# A nanobody interface on a Planctomycetota universal stress protein

A helical lysine stands out on the target, a universal stress protein from Planctomycetota, where it meets both CDR1 and CDR2 of the starting nanobody. All complexes described here are modelled, and the binding outcomes are predictions rather than measurements.

Target sequence: MIKFKNILCPIDHSECSYLALKYAVSLALKDEAKLYIMHVIDTRAYDTEIYKFSPYNLDEATMSKIHADLLKSLPEGTTDLLEVETIVEKGIPFNEIVNKGEKLEMDIIVIGTHGRSGLAHVMMGSVAEKVVRKAPCPVLTVRIRPSANVV

Starting nanobody: EVQLLESGGGEVQPGGSLRLSCAASGFNIDLVYMSWYRQAPGKQREWVSTITFLGGTEYAESVKGRFTISRDNAKNTLYLQMSSLRAEDTAVYYCAKIDLSGGLSLRSESSVEYWGQGTLVTVKP

Predicted starting complex, target first:
């Protein structure tokens, strides 16, 4: 019987990534695994004049808020039963995810099939596709069931 | 298309109770952060409470212990149960869909992706 010890769940704050986190929490609770919740600040999104003030706020206080907000998704009492660590990196999302999967020897990566920019008619977003191809461990992909009224 | 329709506002006596509702459409309320904000006359809009997609809750210090945020996923509806109401709770209350992808703070208006139209709560002097 395979038992996960280290589970990585990347979050880009899309609905799909939040659904993936629900699955990752359930798996971690069942196996008493350590859950790593990871957000990558996409440096390509912060290199325009539109976001001049966002990158300047990546000081220690801002980073602490990002970490705290990731943890606040969990109901009270969850951390009594589940070891959770948050990871915030700056870079290219798929690259940082794969690197963390390797460095921390993750047993599984749980990832949403679409991010914030994913199109509904596309089977899998580019970040998820690249993670599946390059990950050093199994990848569980999670998708939102398409709505019959949206397509 | 996203719609947020608040209801349940009205006039109450000090110490009274109200329950606000926010019917959501165009997205699944159980897969996002949802918040309540309020704006008192002549003041800036302020964060009141947030519920997370995993059911975690957080409250502004001024309402902690008196207000309870909740949701009914089957009805796709957000609630704010308000009790022990005070004059300073008089405000227009807004339901908010939160997007943290561009924002750096859960409690900031900059993280609000979509606002409801608001519902007025008046606590009589």
């Amino acid at each position: 019987m395979i038992k996960f010890k280290n589970i990585l769940c990347p979050i880009d704050h899309s609905e799909c990534s939040y659904l993936a986190l629900k699955y990752a929490v359930s798996l971690a609770l069942k196996d008493e695994a350590k859950l790593y919740i990871m957000h990558v600040i996409d440096t390509r999104a912060y290199d325009t004049e539109i976001y001049k003030f966002s990158p300047y706020n990546l000081d220690e206080a801002t980073m602490s808020k990002i970490h705290a907000d990731l943890l606040k998704s969990l109901p009270e009492g969850t951390t009594d039963l589940l070891e959770v660590e948050t990871i915030v990196e700056k870079g290219i999302p798929f690259n940082e995810i794969v690197n963390k999967g390797e460095k921390l020897e993750m047993d599984i990566i749980v990832i949403g099939t679409h991010g914030r920019s994913g199109l509904a008619h596309v089977m899998m977003g580019s970040v998820a596709e690249k993670v599946v191809r390059k990950a050093p461990c199994p990848v569980l992909t999670v998708r939102i069931r398409p709505s019959a009224n949206v397509v | 298309e996203v719609q947020l329709l608040e209801s349940g506002g009205g006039e109450v006596q000090p110490g009274g109770s109200l329950r606000l509702s926010c019917a959501a459409s165009g997205f699944n309320i159980d897969l996002v952060y949802m918040s309540w904000y309020r704006q008192a006359p002549g003041k800036q809009r302020e964060w009141v409470s947030t519920i997370t997609f995993l059911g975690g809750t957080e409250y502004a210090e001024s309402v902690k212990g008196r207000f309870t945020i909740s949701r009914d996923n089957a009805k796709n509806t957000l609630y704010l149960q308000m009790s022990s109401l005070r004059a300073e709770d008089t405000a227009v209350y807004y339901c908010a869909k939160i997007d943290l992808s561009g924002g750096l703070s859960l409690r900031s208006e900059s993280s609000v992706e979509y606002w409801g139209q608001g519902t007025l709560v008046t606590v009589k002097p």

Residues are numbered sequentially along each chain, not by an antibody scheme. The lysine, target Lys22, lies on a helix with Glu15, Tyr18, Leu19 and Leu21. The site also takes in the stretch from Lys65 to Pro75 and a flank containing His13, Ile50 and Arg116. All mutations are in the binder, and each round starts from the working design, the best sequence so far.

## CDR1 at Glu15 and CDR3 at Arg116

Round 1. If V32S is applied to the binder, predicted binding goes up, and the mutation is carried forward. Val32 rests against target Glu15, whereas serine only grazes Glu15 and Tyr18. Elsewhere, binder Asn28 gains a backbone hydrogen bond to Glu15, and binder Leu106 settles against target Lys72. A small polar group may suit the neighbouring carboxylate better than valine does.

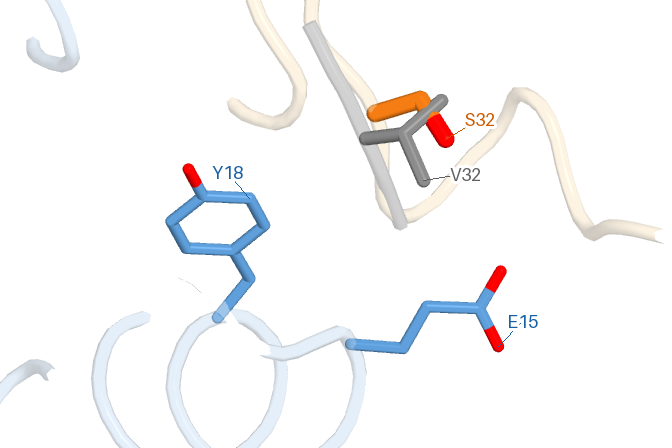
V32S beside target Glu15 and Tyr18, with the old side chain in gray, the new one in orange and target residues in blue. Only one of the repeated predictions is pictured each time, with dashes for its possible hydrogen bonds; only those that persist from model to model count as bonds in the text.

Round 2. When S101I is introduced into the working design, modelled binding is weakened, so Ser101 stays. The serine lies against target Arg116 and hydrogen-bonds to it. Isoleucine still touches Arg116 and also reaches target His13, Ile50 and Tyr51, but the hydrogen bond is gone. The added nonpolar contact apparently does not repay the loss of a polar partner for the arginine.

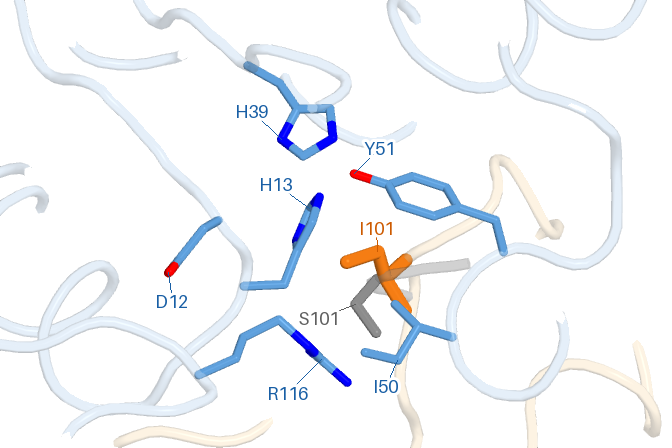
S101I with target His13, Ile50, Tyr51 and Arg116.

## CDR2 near Leu74 and Pro75

Round 3. Adding G56D should make binding much weaker, and it is not kept. Gly56 sits just within reach of target Leu74 and Pro75, while the aspartate variant cannot be placed on the target with confidence. A carboxylate would plausibly shed water beside these nonpolar residues without finding a compensating partner.

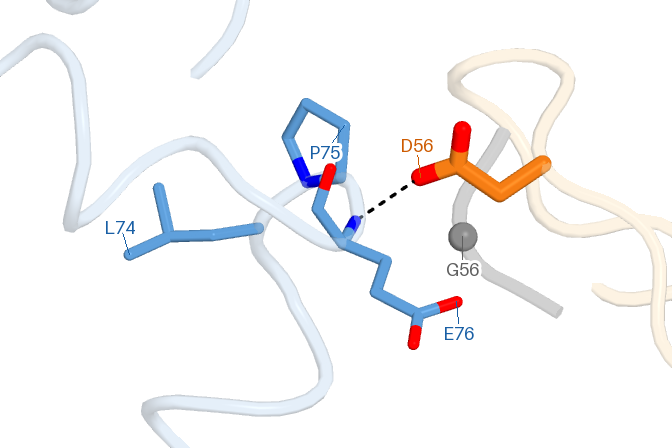
G56D with target Leu74, Pro75 and Glu76.

## Contacts across the three CDRs

Round 4. If L100H+S101E+S110W is applied, predicted binding falls sharply, and the working design stands. Beforehand, Leu100 contacts target His13 and Asp69, Ser101 bonds to target Arg116, and Ser110 has no lasting partner. The variant has no reliable binding geometry. Glutamate near an arginine might look attractive, but its effect cannot be separated from those of the other mutations.

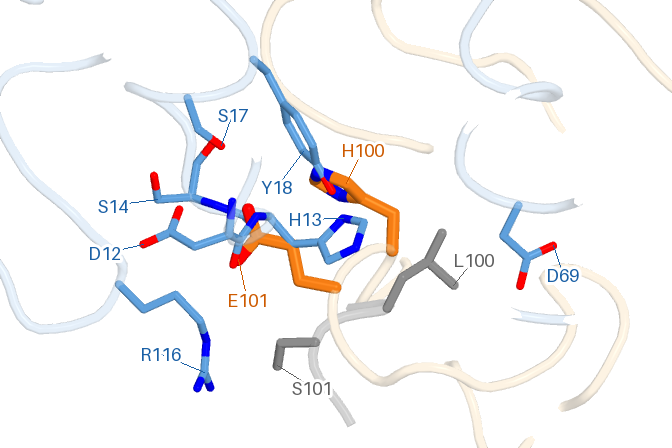
L100H+S101E laid onto the earlier design's pose, near target His13, Asp69 and Arg116.

Round 5. When S32K+F53Y+E58R is introduced, computed binding is greatly weakened, and the set is discarded. Phe53 nestles among target Tyr18, Leu21, Lys22 and Ser73, while Ser32 brushes Glu15 and Tyr18, and Glu58 brushes Lys72. The variant's contacts are uncertain. Crowding at position 32, a buried hydroxyl at 53 or repulsion between Arg58 and target Lys72 could each contribute.

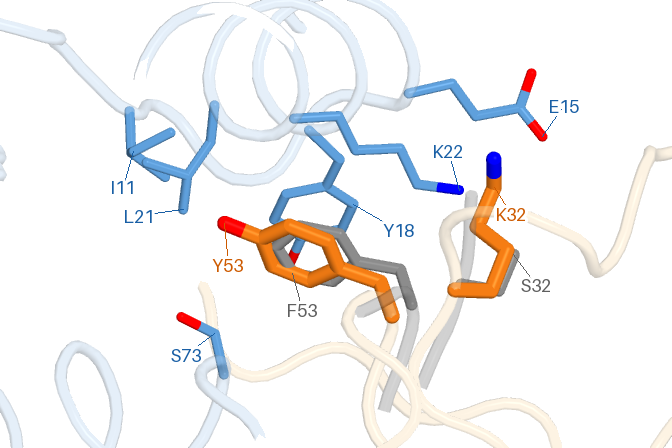
S32K+F53Y superposed on the earlier design's pose, with target Glu15, Tyr18, Leu21, Lys22 and Ser73.

Round 6. Adding N28T+L54Q+L100R is expected to make binding far weaker, and none is retained. Asn28 has its backbone bond to target Glu15, and Leu100 meets His13 and Asp69. Leu54 bridges target Leu21 and Lys22 on one side and Ser73, Leu74 and Pro75 on the other. No dependable complex emerges after mutation. Glutamine in this largely nonpolar setting is a reasonable suspect, though the round does not isolate it.

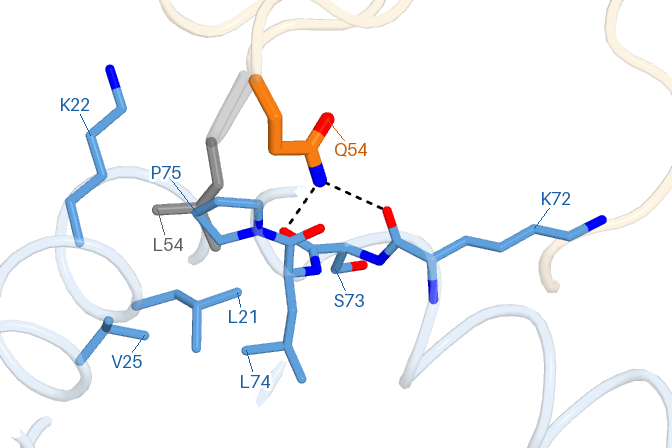
L54Q among target Leu21, Lys22, Val25, Ser73, Leu74 and Pro75.

## The helix from Glu15 to Lys22

Round 7. If D30W is applied, modelled binding drops steeply, so Asp30 remains. The aspartate holds target Lys22 through a salt bridge and a backbone hydrogen bond. Tryptophan preserves the backbone bond and leans on target Leu19 and Lys22, but cannot pair with the charge. The binder also shifts, and its Leu106 leaves target Lys72. Both lost charge and added bulk may be responsible.

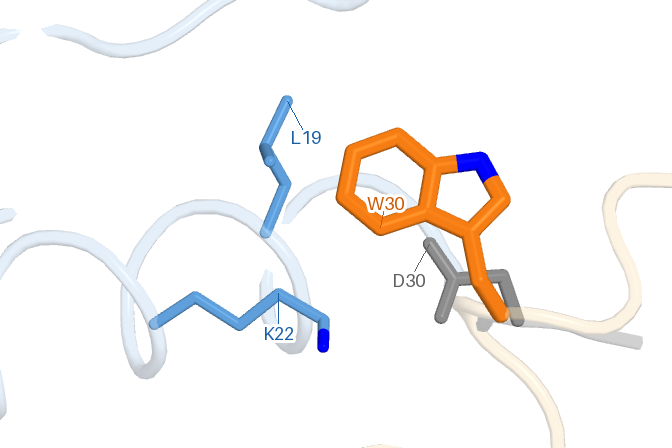
D30W with target Leu19 and Lys22.

Round 8. When N28H is introduced, predicted binding is left essentially unchanged, and Asn28 is kept. Histidine retains the backbone bond to target Glu15, adds another hydrogen bond to it, and lies against Glu15, Val150 and Val151. Binder Glu58 gains a salt bridge with target Lys72, and binder Ser105 meets target Lys65. These gains do not explain the flat result.

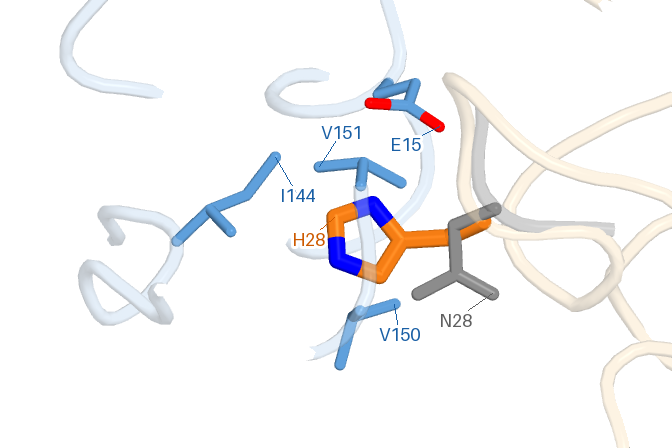
N28H with target Glu15, Ile144, Val150 and Val151.

Round 9. Adding D30I should make binding much weaker in the model, and it is set aside. Isoleucine cannot reproduce the salt bridge from Asp30 to target Lys22, and the variant's placement is unresolved. Together with the tryptophan result, this suggests that the negative charge matters, although no uncharged polar residue is tested here.

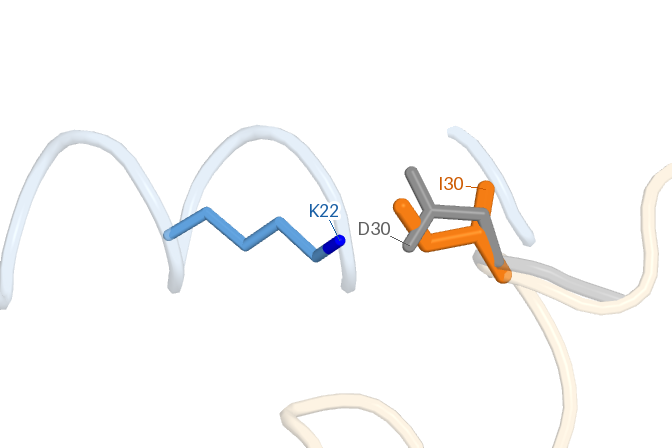
D30I overlaid on the earlier design's pose, beside target Lys22.

Round 10. If F53H is applied, computed binding goes down markedly, and Phe53 stays. The phenyl ring fits against target Tyr18, Leu21, Lys22 and Ser73, and the residue also makes a backbone hydrogen bond to Lys22. Histidine yields no trustworthy arrangement. Its smaller, more polar ring is probably a poor match for the aromatic and aliphatic surfaces here.

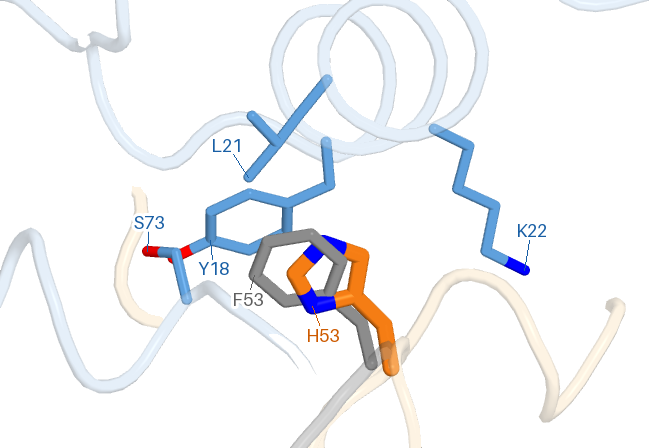
F53H among target Tyr18, Leu21, Lys22 and Ser73.

## Between Tyr18 and the Lys72 to Pro75 segment

Round 11. When G56A is introduced, predicted binding is improved, and alanine joins the working design. Where glycine only skims target Leu74 and Pro75, alanine sits against Pro75. Binder Leu54 gives up its own contact with that proline, and binder Glu58 forms a salt bridge with target Lys72. The contrast with G56D suggests that this spot accepts a small nonpolar group more readily than a larger, charged one.

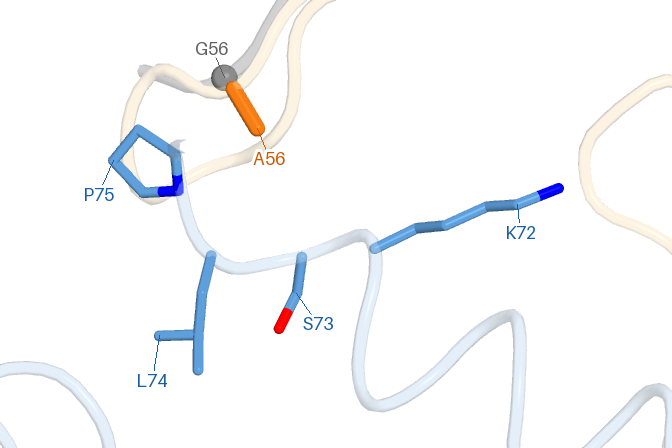
G56A with target Lys72, Ser73, Leu74 and Pro75.

Round 12. Adding Y33F+L100G+E113Q is expected to make binding tighter, and all three are carried forward. Tyr33 contacts target Tyr18, whereas Phe33 also reaches Lys72 and Ser73. Position 100 exchanges leucine's contact with target His13 for a backbone hydrogen bond to Lys72. Position 113 has no persistent target contact before or after.

Binder Ser101 now meets His13 and binder Asn28 engages Glu15 more fully. Meanwhile, binder Leu31 leaves Tyr18, and binder Glu58 and Asp99 lose their salt bridges to Lys72 and Arg116, respectively. Removing the hydroxyl may let the ring seat better, and glycine may let CDR3 rearrange, but no single mutation can be credited.

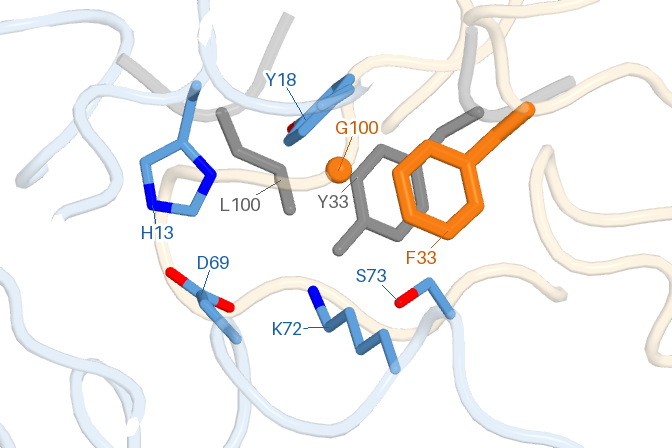
Y33F+L100G with target His13, Tyr18, Asp69, Lys72 and Ser73.

Round 13. If F33Q is applied, predicted binding falls heavily, so Phe33 is retained. The ring spans target Tyr18, Lys72 and Ser73, and with glutamine the model settles on no convincing complex. A flexible amide presumably cannot replace the flat, nonpolar face presented to Tyr18.

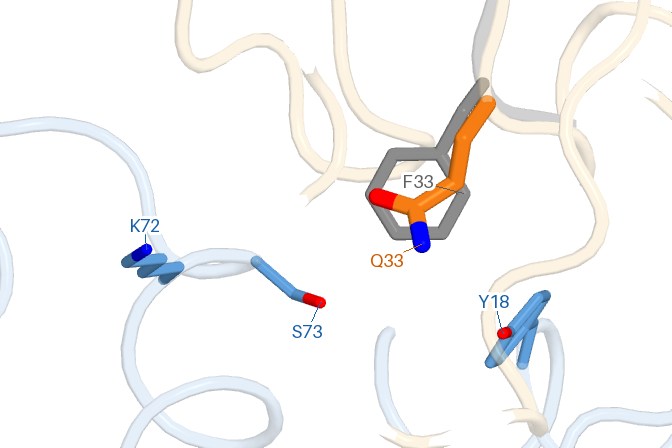
F33Q with target Tyr18, Lys72 and Ser73.

Round 14. When L54V is introduced, modelled binding is severely weakened, and Leu54 stays. Leucine contacts target Leu21, Lys22, Ser73 and Leu74, while the valine variant cannot be positioned reliably. Valine is also hydrophobic but is shorter and branches nearer the backbone, so reach and shape appear to matter here.

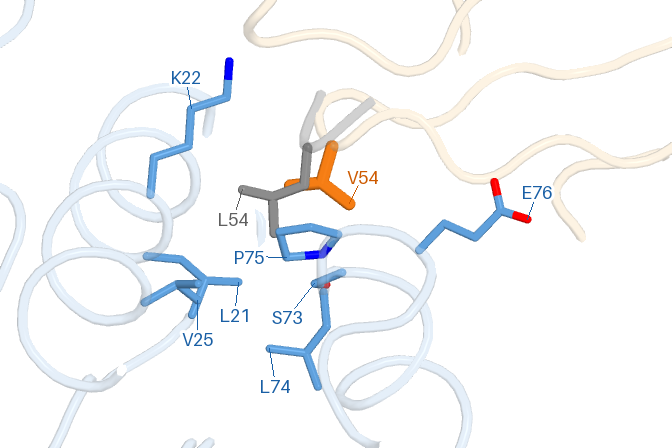
L54V among target Leu21, Lys22, Val25, Ser73 and Leu74.

## CDR1 at Glu15 and Tyr18

Round 15. Adding N28T should make predicted binding little different, and the working design keeps Asn28. Threonine preserves the backbone hydrogen bond to target Glu15 but loses asparagine's additional hydrogen bond and packing there. As with histidine, the side chain seems to count for little. This points toward L54Q or L100R in round 6, although the surrounding sequence has since changed.

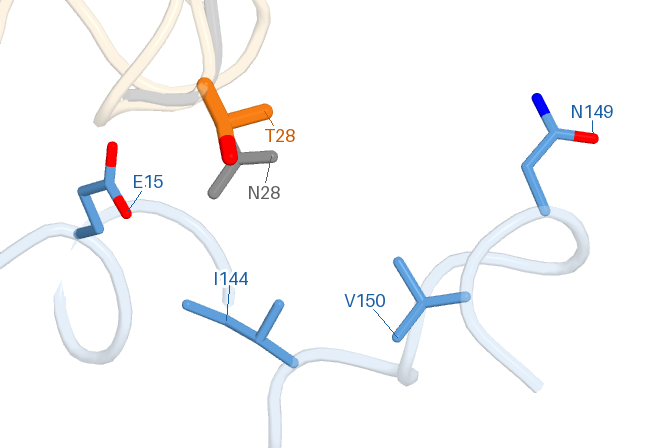
N28T with target Glu15, Ile144, Asn149 and Val150.

Round 16. If F33M is applied, computed binding goes down sharply, and the mutation is rejected. Phenylalanine lies against target Tyr18, Lys72 and Ser73, whereas methionine only brushes Tyr18 and Ser73. Binder Asn28 loosens its contact with target Glu15, and binder Gly102 loses a backbone hydrogen bond to target Asp69, although binder Asp99 regains its salt bridge with Arg116. With glutamine also disfavoured, the position appears to need an aromatic ring.

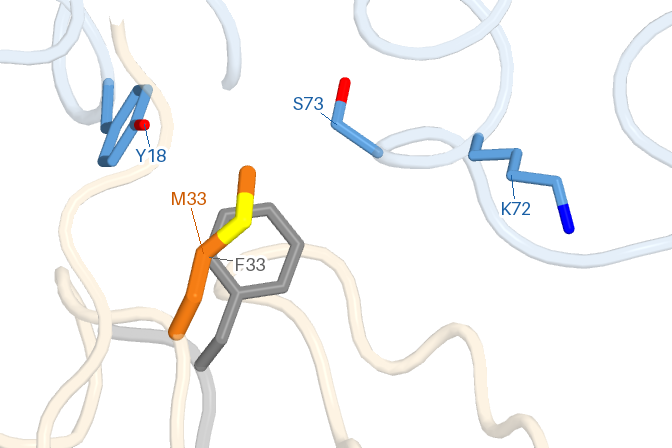
F33M with target Tyr18, Lys72 and Ser73.

## The whole interface

The best design overall comes from round 12 and carries V32S+Y33F+G56A+L100G+E113Q. Its interface is modelled with confidence, and it is predicted to bind far better than the starting nanobody.

Final sequence: EVQLLESGGGEVQPGGSLRLSCAASGFNIDLSFMSWYRQAPGKQREWVSTITFLGATEYAESVKGRFTISRDNAKNTLYLQMSSLRAEDTAVYYCAKIDGSGGLSLRSESSVQYWGQGTLVTVKP

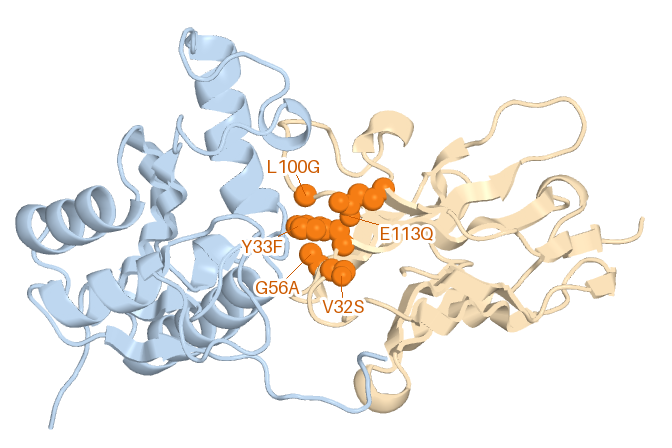
The final complex, with the target in pale blue, the binder in pale orange and side chains that differ from the start as orange spheres.

The predictions favour a binder that joins the target's Tyr18 helix to its Lys72 to Pro75 segment with closely fitted nonpolar side chains: an aromatic ring at 33, phenylalanine at 53, leucine at 54 and alanine at 56. Beside this core, they favour aspartate at 30 to pair with target Lys22, and a small serine at 32 near Glu15. CDR3 contributes backbone hydrogen bonds from Gly100, Gly102, Gly103 and Leu104 to target Ile50, Asp69 and Lys72. Binder position 28 is tolerant, keeping its backbone bond as asparagine, histidine or threonine.

The changes to avoid, by these predictions, are hydrophobic replacements for Asp30 or Ser101, loss of the ring at 33, a more polar ring at 53, a shorter side chain at 54 and an acidic one at 56. Extra contact alone is a poor guide, since the larger side chains tried at 28 and 101 touch more of the target without improving predicted binding.